# Editing an antibody Fv against an SH3 domain-containing protein

The target is an SH3 domain-containing protein from Rhabditida.

Target sequence: MVLGTALARYHYDATPDEAGGTIITMNEGDELLLLERDMGDGWTRVRHRISNAEGFVPTSYLDCKWYGSSTSR

Starting Fv, numbered sequentially along each chain: VH: QVQLQQWGAGLLKPSETLSLTCGVYGESLRGHLWSWVRQPPGKRLEWIGEITHSGSTHYHPSLKSRVTISLDMSKNQFSLNLTSVTAADTAVYFCARIGIGLGSGFDPWGQGTLVTVSS VL: DIQMTQSPSFVSASVGDRVTITCRASQGDVFGVAWYQQKPGKAPKLVIYASDKLQSGVPSRFSGSGSGTEFTLTISSLQPEDFATYYCQHAFGNPSFGQGTKLEIK

Modelled complex:
Amino acid sequence: MVLGTALARYHYDATPDEAGGTIITMNEGDELLLLERDMGDGWTRVRHRISNAEGFVPTSYLDCKWYGSSTSR
Amino acid sequence: QVQLQQWGAGLLKPSETLSLTCGVYGESLRGHLWSWVRQPPGKRLEWIGEITHSGSTHYHPSLKSRVTISLDMSKNQFSLNLTSVTAADTAVYFCARIGIGLGSGFDPWGQGTLVTVSS
Amino acid sequence: DIQMTQSPSFVSASVGDRVTITCRASQGDVFGVAWYQQKPGKAPKLVIYASDKLQSGVPSRFSGSGSGTEFTLTISSLQPEDFATYYCQHAFGNPSFGQGTKLEIK
């Protein structure tokens, strides 16, 4: 389920090794849907809002806004 | 493990350009954010800006007109230039990495360089 | 930008005491904070990240909690080496730091 939204703060190109289906490319300013929280490995699973590509991007490259981030956590 | 070591001149006159370099040892610059942070004597830490391995940057708005952060992938180094310095720029300057999986944390840090601007 | 305000600004405490430091964000969009320990003449040391996760190599007497706009750092049993200044920090948009809390051991 979608857990929130994010904006890509930076461009990230998946390298050929990374593009094997789990890491995706994003451009600065892209809107993303947050699918999972970072499990501590520095990667966040997202769906690109326009292309619908799904995969991981560097967590530090995102400005995230998680749904229910108020007191509910 | 990953270590950051920094160098550059620490004594400047007003209007000169501050220039510092940070060397990164033990990992590639790719996939991380590389940052400069400063601390005026007795005051809080102040983020200056950050850079990706591909050269994309963001700077603190109050410094954006005077700051340039750049990197050299072949040397695994990144640098800070701050132009037109004044006494208000006197501070300890640190390089730091935003750590993998930290979301918001800086780790590791360089050892710090005191930059004094005097007449 | 989001402002971080720490309280108290100064703590005087004895070895063995429980110490709690609070950090408040100016907006509720802050997701997670980091906590740093800084000793005079040294770089900051990351203690807590993502609000409640202990950095590798940091003693377990340190813990963090909080969400929304209010975050805390707790030292459950103060040790002599914990004398330092502590800063909170967030990184939604441009990173910013709290003003610091100086912890003095009595």
């Amino acid at each position: 389920m979608v857990l929130g939204t994010a904006l890509a703060r930076y461009h990230y190109d998946a390298t050929p090794d990374e593009a094997g289906g789990t890491i995706i490319t994003m451009n600065e300013g892209d809107e993303l849907l947050l699918l999972e929280r970072d499990m501590g490995d520095g990667w966040t699973r997202v769906r690109h809002r326009i292309s619908n590509a799904e995969g991981f991007v560097p967590t530090s490259y995102l400005d995230c806004k998680w749904y229910g981030s108020s007191t509910s956590r | 493990q990953v270590q950051l070591q920094q160098w550059g001149a620490g004594l400047l006159k007003p209007s000169e350009t501050l220039s510092l370099t940070c060397g990164v040892y033990g990992e590639s610059l790719r996939g991380h954010l590389w940052s400069w942070v400063r601390q005026p004597p007795g005051k809080r830490l102040e983020w200056i800006g950050e850079i990706t391995h591909s050269g994309s940057t963001h700077y603190h708005p109050s410094l954006k007109s005077r700051v340039t952060i750049s990197l050299d992938m072949s040397k695994n180094q990144f640098s800070l230039n701050l132009t037109s310095v004044t006494a208000a720029d006197t501070a300890v300057y640190f390089c730091a990495r935003i750590g993998i999986g930290l979301g918001s944390g800086f780790d590791p840090w360089g050892q710090g360089t005191l930059v004094t601007v005097s007449s | 930008d989001i402002q971080m305000t720490q309280s108290p600004s100064f703590v005087s405490a004895s070895v063995g005491d429980r110490v709690t430091i609070t950090c408040r964000a100016s907006q509720g969009d802050v997701f997670g904070v980091a906590w740093y320990q800084q000793k005079p003449g040294k770089a900051p040391k990351l203690v807590i990240y993502a609000s409640d996760k202990l950095q590798s190599g940091v003693p377990s007497r340190f813990s963090g909690s909080g969400s929304g706009t209010e975050f805390t750092l707790t030292i459950s049993s103060l040790q002599p080496e914990d004398f330092a200044t502590y800063y909170c920090q967030h990184a939604f948009g441009n990173p910013s730091f709290g003003q610091g809390t100086k912890l003095e051991i009595k």

Every structure and outcome here is a computed prediction, not a laboratory measurement.

## Heavy leucine 33 to arginine

Q: Heavy Leu33, in CDR-H1, rests against target Tyr10, Ser60 and Tyr61. Which word describes the predicted effect on binding of changing it to arginine?

A: Decline. No reliable binding position emerges, perhaps because a long, charged side chain fits poorly between the tyrosines. The starting Fv remains the template, the best design so far.

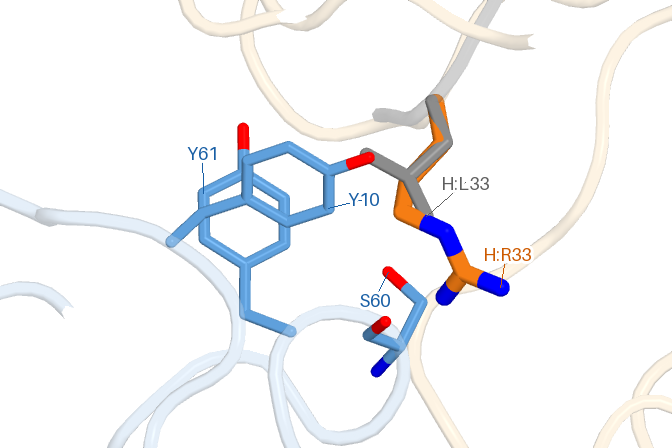
Heavy leucine 33 to arginine, overlaid on the template's pose, with the old side chain gray, the new one orange and target Tyr10, Ser60 and Tyr61 blue. Only one of the repeated predictions is pictured each time, with dashes for its possible hydrogen bonds; the text goes by what most predictions agree on, which may be fewer bonds.

## Heavy histidine 53 to phenylalanine

Q: Heavy His53, in CDR-H2, grazes target Tyr61. How does phenylalanine here alter the modelled interaction?

A: It is diminished, and the template stays. The mutant's placement is uncertain, but histidine's smaller, hydrogen-bonding ring may suit this spot better than a nonpolar one.

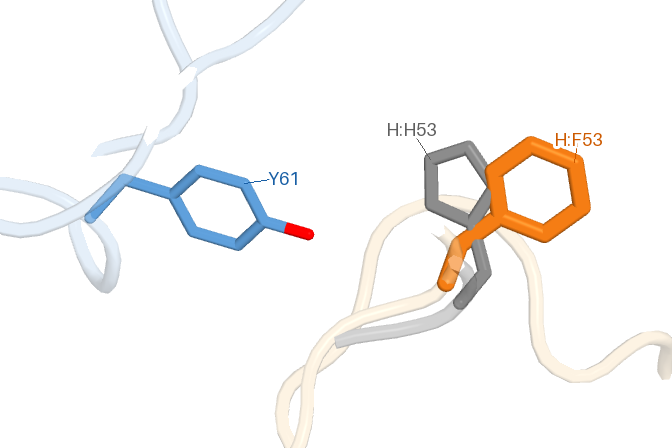
Heavy histidine 53 to phenylalanine, overlaid on the template's pose beside target Tyr61.

## Heavy arginine 30 to leucine and glycine 103 to tyrosine

Q: Heavy Arg30, in CDR-H1, lies against target Tyr12, hydrogen-bonds to the target Asp13 backbone and forms a salt bridge with target Glu18. Heavy Gly103, in CDR-H3, has no lasting contact. Do leucine and tyrosine, respectively, do anything to predicted binding?

A: Yes, they weaken it, and both are dropped. The complex is poorly defined. Leucine cannot supply arginine's polar bonds, a plausible cause, though the tyrosine may contribute.

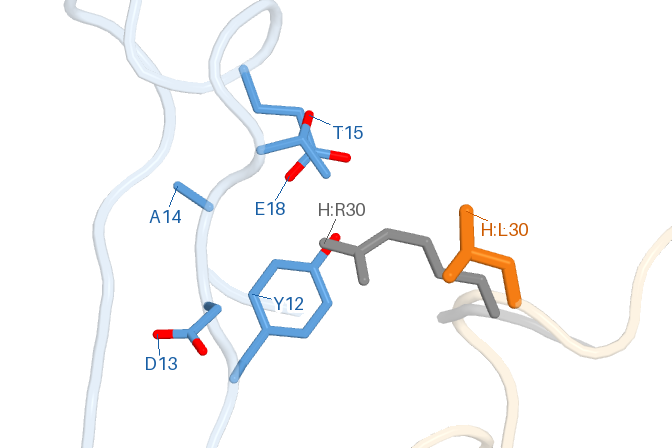
Heavy arginine 30 to leucine, overlaid on the template's pose near target Tyr12, Asp13 and Glu18.

## Heavy leucine 33 to valine

Q: Heavy Leu33, against target Tyr10, Ser60 and Tyr61, now becomes valine. Is the prediction better, worse or a tie?

A: Far better, and this mutant becomes the template. Valine keeps the same partners, while heavy Ile98 now meets target Ser60 and light Phe92 meets target Lys65. A shorter nonpolar side chain may let neighboring loops settle closer, which would also fit the decline with arginine.

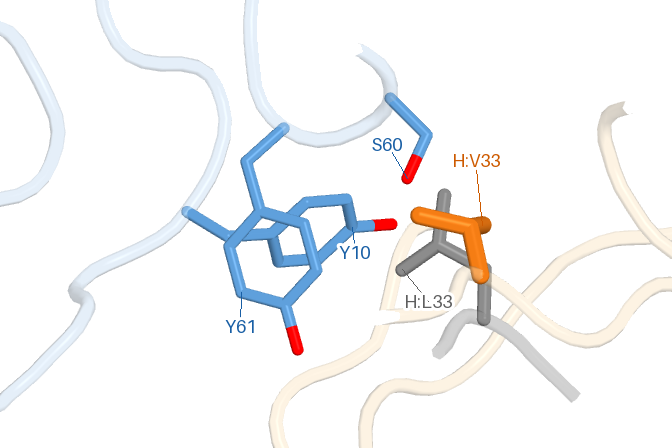
Heavy leucine 33 to valine, with target Tyr10, Ser60 and Tyr61.

## Light alanine 50 to glycine and glycine 93 to leucine

Q: Light Ala50, in CDR-L2, has no regular target partner, while the backbone of light Gly93, in CDR-L3, hydrogen-bonds to target Asp63. What do glycine at 50 and leucine at 93 do to predicted affinity?

A: They lower it sharply, and neither is kept. No dependable arrangement emerges. CDR-L3 may need glycine's flexibility to present its backbone, but either edit could be responsible.

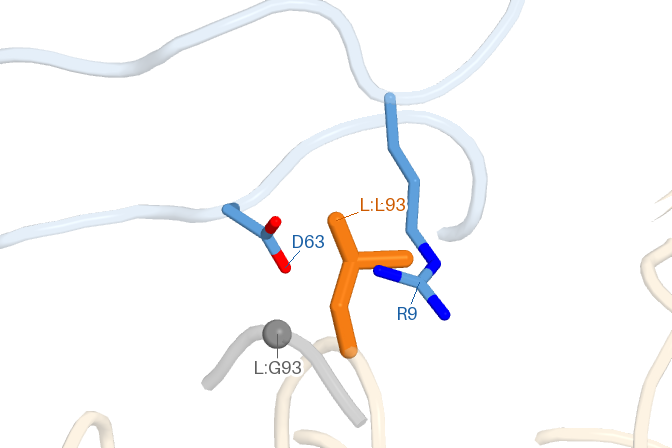
Light glycine 93 to leucine, overlaid on the template's pose near target Arg9 and Asp63.

## Heavy glycine 101 to arginine and light glycine 93 to valine

Q: Heavy Gly101, in CDR-H3, skims target Asp38 and Gly42, and light Gly93 bonds to target Asp63. What binding is expected with arginine and valine, respectively?

A: Likely much impaired relative to the template, which stays. The arginine meets target Gly40 and heavy Leu102 reaches target Thr59, but the valine only brushes target Arg9 and lacks the backbone bond. Heavy Ile100 also leaves target Asp41, and light Asn94 loses its hydrogen bond to target Arg9. A distorted CDR-L3 is one possible cause.

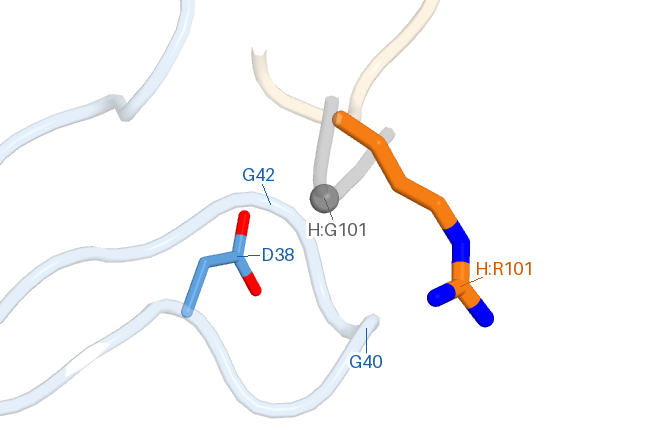
Heavy glycine 101 to arginine, with target Asp38, Gly40 and Gly42.

## Heavy histidine 32 to valine

Q: Heavy His32, in CDR-H1, makes glancing contact with target Ser60 and Tyr61. What does valine here mean for predicted binding?

A: Decline, so histidine stays. Valine brushes the same residues, leaving the result unexplained by contacts.

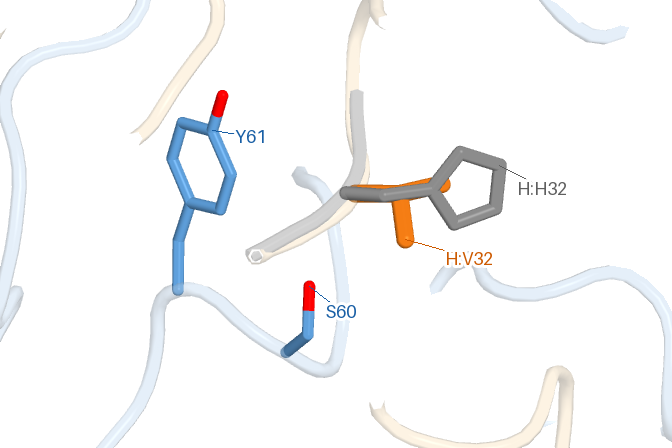
Heavy histidine 32 to valine, with target Ser60 and Tyr61.

## Heavy threonine 52 to valine, histidine 58 to lysine and serine 104 to asparagine

Q: In CDR-H2, heavy Thr52 lies against target Tyr10 and Tyr61, and heavy His58 against target Arg9 and Tyr10, hydrogen-bonding to the latter. Heavy Ser104, in CDR-H3, has no consistent contact. How do valine, lysine and asparagine, respectively, alter the modelled interaction?

A: It is enhanced, and all three enter the template. Valine and lysine keep the old neighbors, with lysine trading the hydrogen bond for a salt bridge to target Glu28. The asparagine stays unengaged, and heavy Val33 loses touch with target Tyr10. The new charge pair and valine's nonpolar fit against the rings could each help.

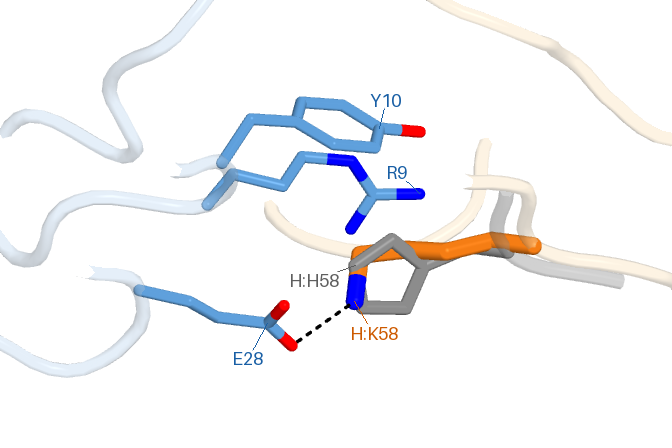
Heavy histidine 58 to lysine, with target Arg9, Tyr10 and Glu28.

## Heavy asparagine 104 to serine and light phenylalanine 92 to valine

Q: Heavy Asn104 has no stable partner, while light Phe92, in CDR-L3, covers target Asp63, Cys64 and Lys65. Do serine and valine, respectively, change predicted binding at all?

A: Not really, it is about the same, and the template stands. Neither new residue holds a contact. Heavy Lys58 slips off target Arg9, and light Gly93 loses its backbone bonds to target Arg9 and Asp63. The contacts do not explain why this costs so little.

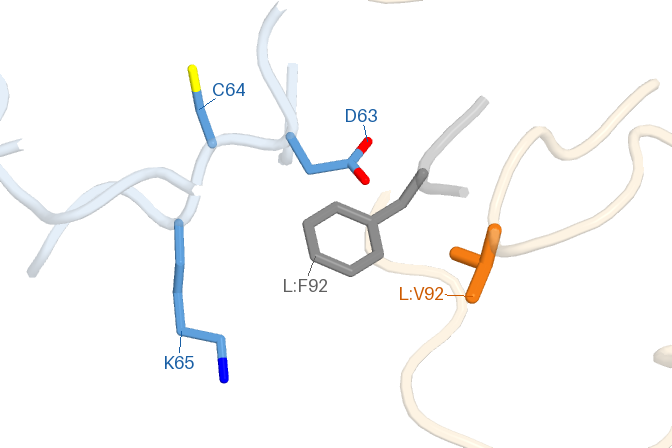
Light phenylalanine 92 to valine, with target Asp63, Cys64 and Lys65.

## Heavy serine 56 to arginine and asparagine 104 to threonine

Q: Heavy Ser56, in CDR-H2, sits against target Tyr10, and heavy Asn104 is unengaged. With arginine at 56 and threonine at 104, is the prediction better, worse or a tie?

A: Far worse, and both are discarded. The mutant cannot be placed reliably. Arginine may crowd target Tyr10, although an effect of threonine on CDR-H3 cannot be excluded.

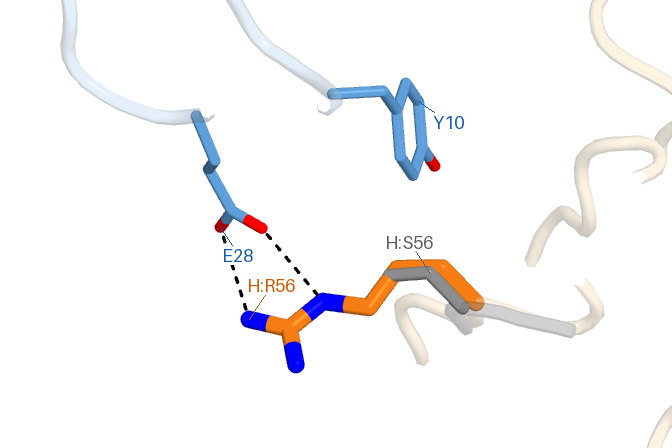
Heavy serine 56 to arginine, with target Tyr10 and Glu28.

## Heavy glycine 99 to tyrosine and isoleucine 100 to glycine

Q: In CDR-H3, heavy Gly99 has no persistent contact, while heavy Ile100 leans on target Gly40 and Asp41. What do tyrosine at 99 and glycine at 100 do to predicted affinity?

A: They raise it, and both join the template. Tyrosine lies against target Asp41 and hydrogen-bonds to the target Gly40 backbone. Glycine skims target Asp38, Gly42, Thr59 and Ser60, while heavy Ile98 eases away from target Ser60. Shifting the bulk by one position, onto a ring that can hydrogen-bond, may suit this polar target loop.

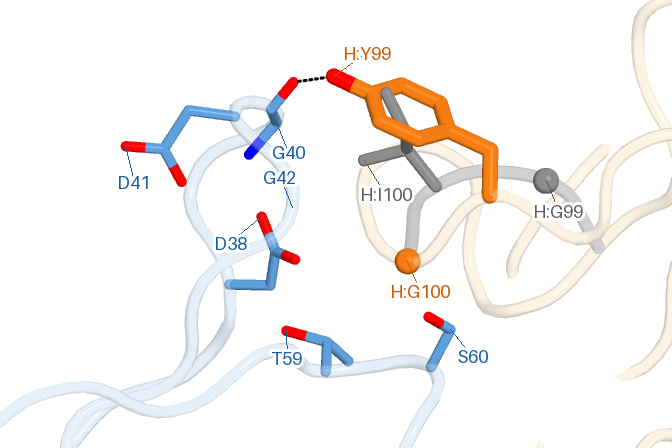
Heavy glycine 99 to tyrosine and isoleucine 100 to glycine, with target Asp38, Gly40, Asp41, Gly42, Thr59 and Ser60.

## Heavy glycine 31 to aspartate, glutamate 50 to lysine and tyrosine 99 to serine

Q: Heavy Gly31, in CDR-H1, grazes target Tyr12, Pro58, Ser60 and Tyr61. Heavy Glu50, in CDR-H2, forms a salt bridge with target Arg9 and both touches and hydrogen-bonds to target Tyr10. Heavy Tyr99 holds target Gly40 and Asp41. What binding is expected with aspartate, lysine and serine, respectively?

A: Likely much impaired, so the template is unchanged. No clear binding mode appears. Lysine probably repels target Arg9, but crowding at heavy 31 or losing the ring at heavy 99 could also matter.

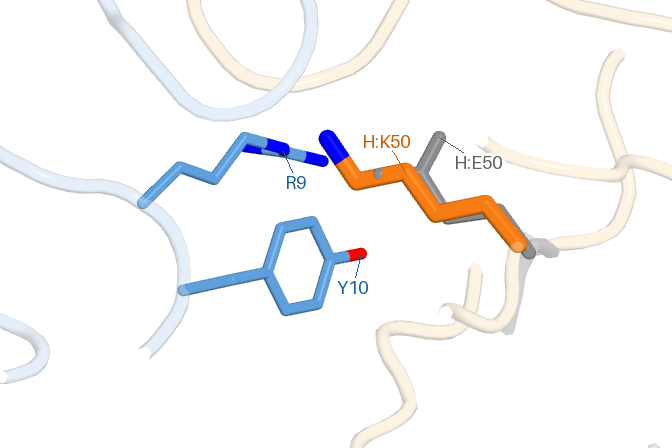
Heavy glutamate 50 to lysine, overlaid on the template's pose near target Arg9 and Tyr10.

## Light serine 51 to lysine and asparagine 94 to arginine

Q: Light Ser51, in CDR-L2, rests on target Thr71, and light Asn94, in CDR-L3, hydrogen-bonds to target Arg9. Which word sums up predicted binding with lysine at 51 and arginine at 94?

A: Decline, and a large one, so neither is kept. Lysine only brushes target Ser69, and arginine finds no partner, possibly repelled by target Arg9. Heavy Tyr99 releases target Gly40 and Asp41, and light Phe92 leaves target Cys64. Heavy Val33 regains target Tyr10 and heavy Gly100 forms a backbone hydrogen bond with target Ser60, apparently without compensating.

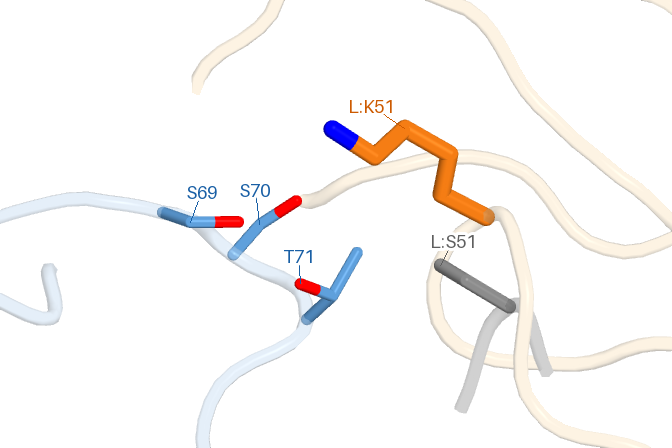
Light serine 51 to lysine, with target Ser69, Ser70 and Thr71.

## Heavy glutamate 50 to tyrosine and glycine 100 to leucine

Q: Heavy Glu50 bonds to target Arg9 and Tyr10, while heavy Gly100 skims target Asp38, Gly42, Thr59 and Ser60. How do tyrosine and leucine, respectively, alter the modelled interaction?

A: It is greatly diminished, and the template stays. The Fv has no settled position. Tyrosine cannot form the salt bridge, and leucine may add too much bulk beside heavy Tyr99; their effects cannot be separated.

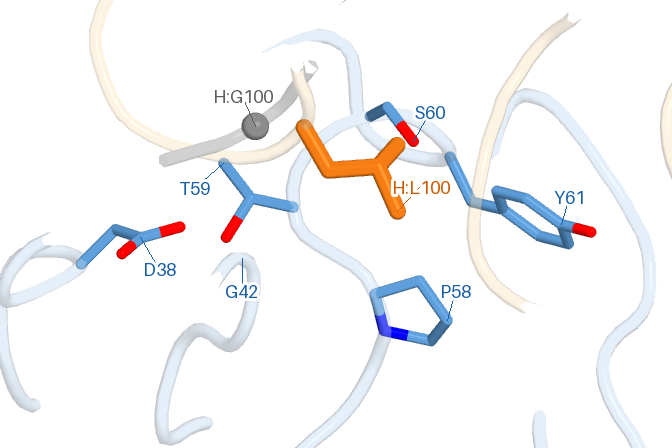
Heavy glycine 100 to leucine, overlaid on the template's pose near target Asp38, Gly42, Thr59 and Ser60.

## Heavy isoleucine 98 to asparagine

Q: Heavy Ile98, in CDR-H3, has only faint contact with target Ser60. Does asparagine here do anything to predicted binding?

A: Yes, it weakens it greatly, so isoleucine stays. Asparagine makes the same faint contact, which offers no explanation. The nonpolar side chain may instead support the loop's shape.

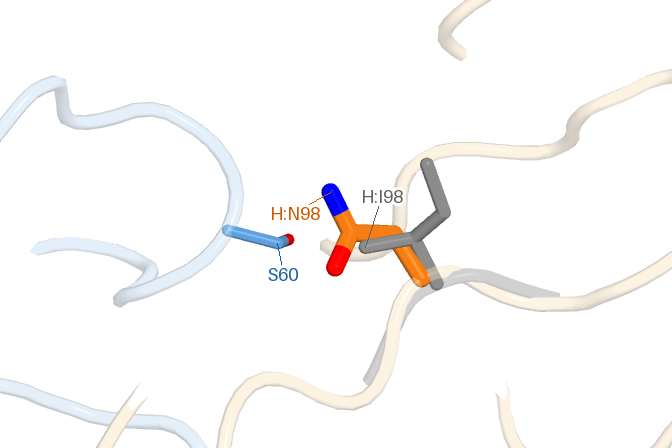
Heavy isoleucine 98 to asparagine, with target Ser60.

## Heavy tyrosine 99 to tryptophan and glycine 101 to arginine

Q: Heavy Tyr99 engages target Gly40 and Asp41, while heavy Gly101 grazes those residues and target Asp38 and Gly42. With tryptophan at 99 and arginine at 101, is the prediction better, worse or a tie?

A: Far worse, and neither carries forward. Arginine takes over the backbone hydrogen bond to target Gly40 and lies against it, but tryptophan holds no contact. The larger ring may not fit, or arginine may displace it.

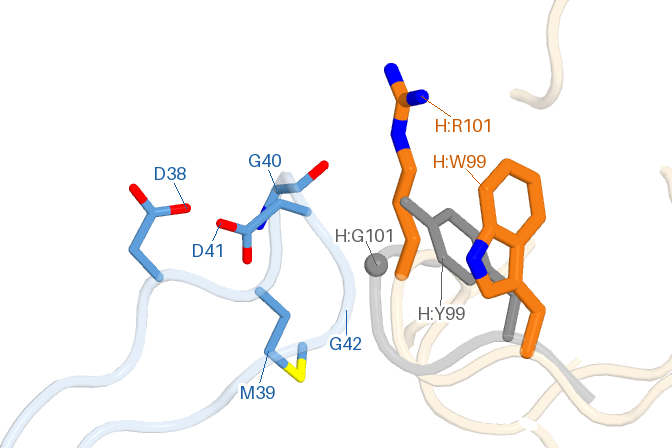
Heavy tyrosine 99 to tryptophan and glycine 101 to arginine, with target Asp38 through Gly42.

## The accumulated edits

The best design overall carries heavy leucine 33 to valine, threonine 52 to valine, histidine 58 to lysine, glycine 99 to tyrosine, isoleucine 100 to glycine and serine 104 to asparagine. It is predicted to bind far better than the start, with a confidently modelled interface.

Final Fv: VH: QVQLQQWGAGLLKPSETLSLTCGVYGESLRGHVWSWVRQPPGKRLEWIGEIVHSGSTKYHPSLKSRVTISLDMSKNQFSLNLTSVTAADTAVYFCARIYGGLGNGFDPWGQGTLVTVSS VL: DIQMTQSPSFVSASVGDRVTITCRASQGDVFGVAWYQQKPGKAPKLVIYASDKLQSGVPSRFSGSGSGTEFTLTISSLQPEDFATYYCQHAFGNPSFGQGTKLEIK

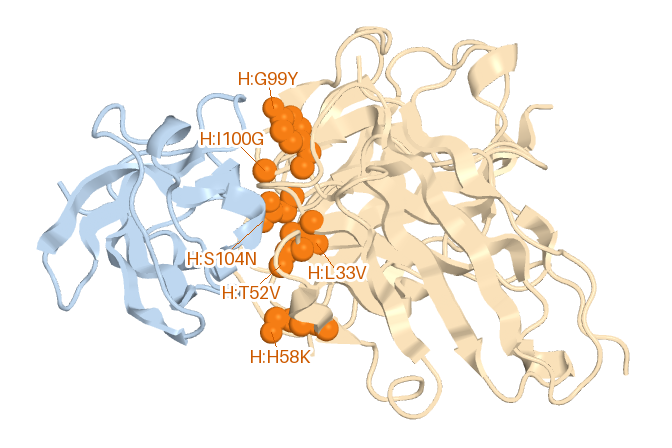
The final complex, with the target pale blue, the binder pale orange and side chains that differ from the start as orange spheres.

## What this target wants from a binder

Around target Tyr10 and Tyr61, the predictions favor compact side chains: valine at heavy 33 and 52, histidine at heavy 53 and serine at heavy 56. Only heavy Val33 is shown to bring a gain on its own. In the final design, heavy His53 also rests on target Tyr12 and hydrogen-bonds to target Tyr61.

They favor complementary charges around those rings, pairing heavy Arg30 with target Glu18, heavy Glu50 with target Arg9 and heavy Lys58 with target Glu28. Small or neutral polar residues suit the light chain, where Gly93 bonds to target Arg9 and Asp63, light Asn94 bonds to target Arg9 and light Ser51 meets target Thr71. Light Phe92 appears more replaceable.

In CDR-H3, they favor nonpolar heavy Ile98, then a tyrosine reaching target Gly40 and Asp41, then two glycines. They disfavor arginine at heavy 33, phenylalanine at heavy 53, valine at heavy 32 and asparagine at heavy 98, so even lightly touching positions matter. Less certainly, because those edits come in combinations, they disfavor bulk at light 93 or heavy 56 and 101, and positive charge facing target Arg9 from heavy 50 or light 94.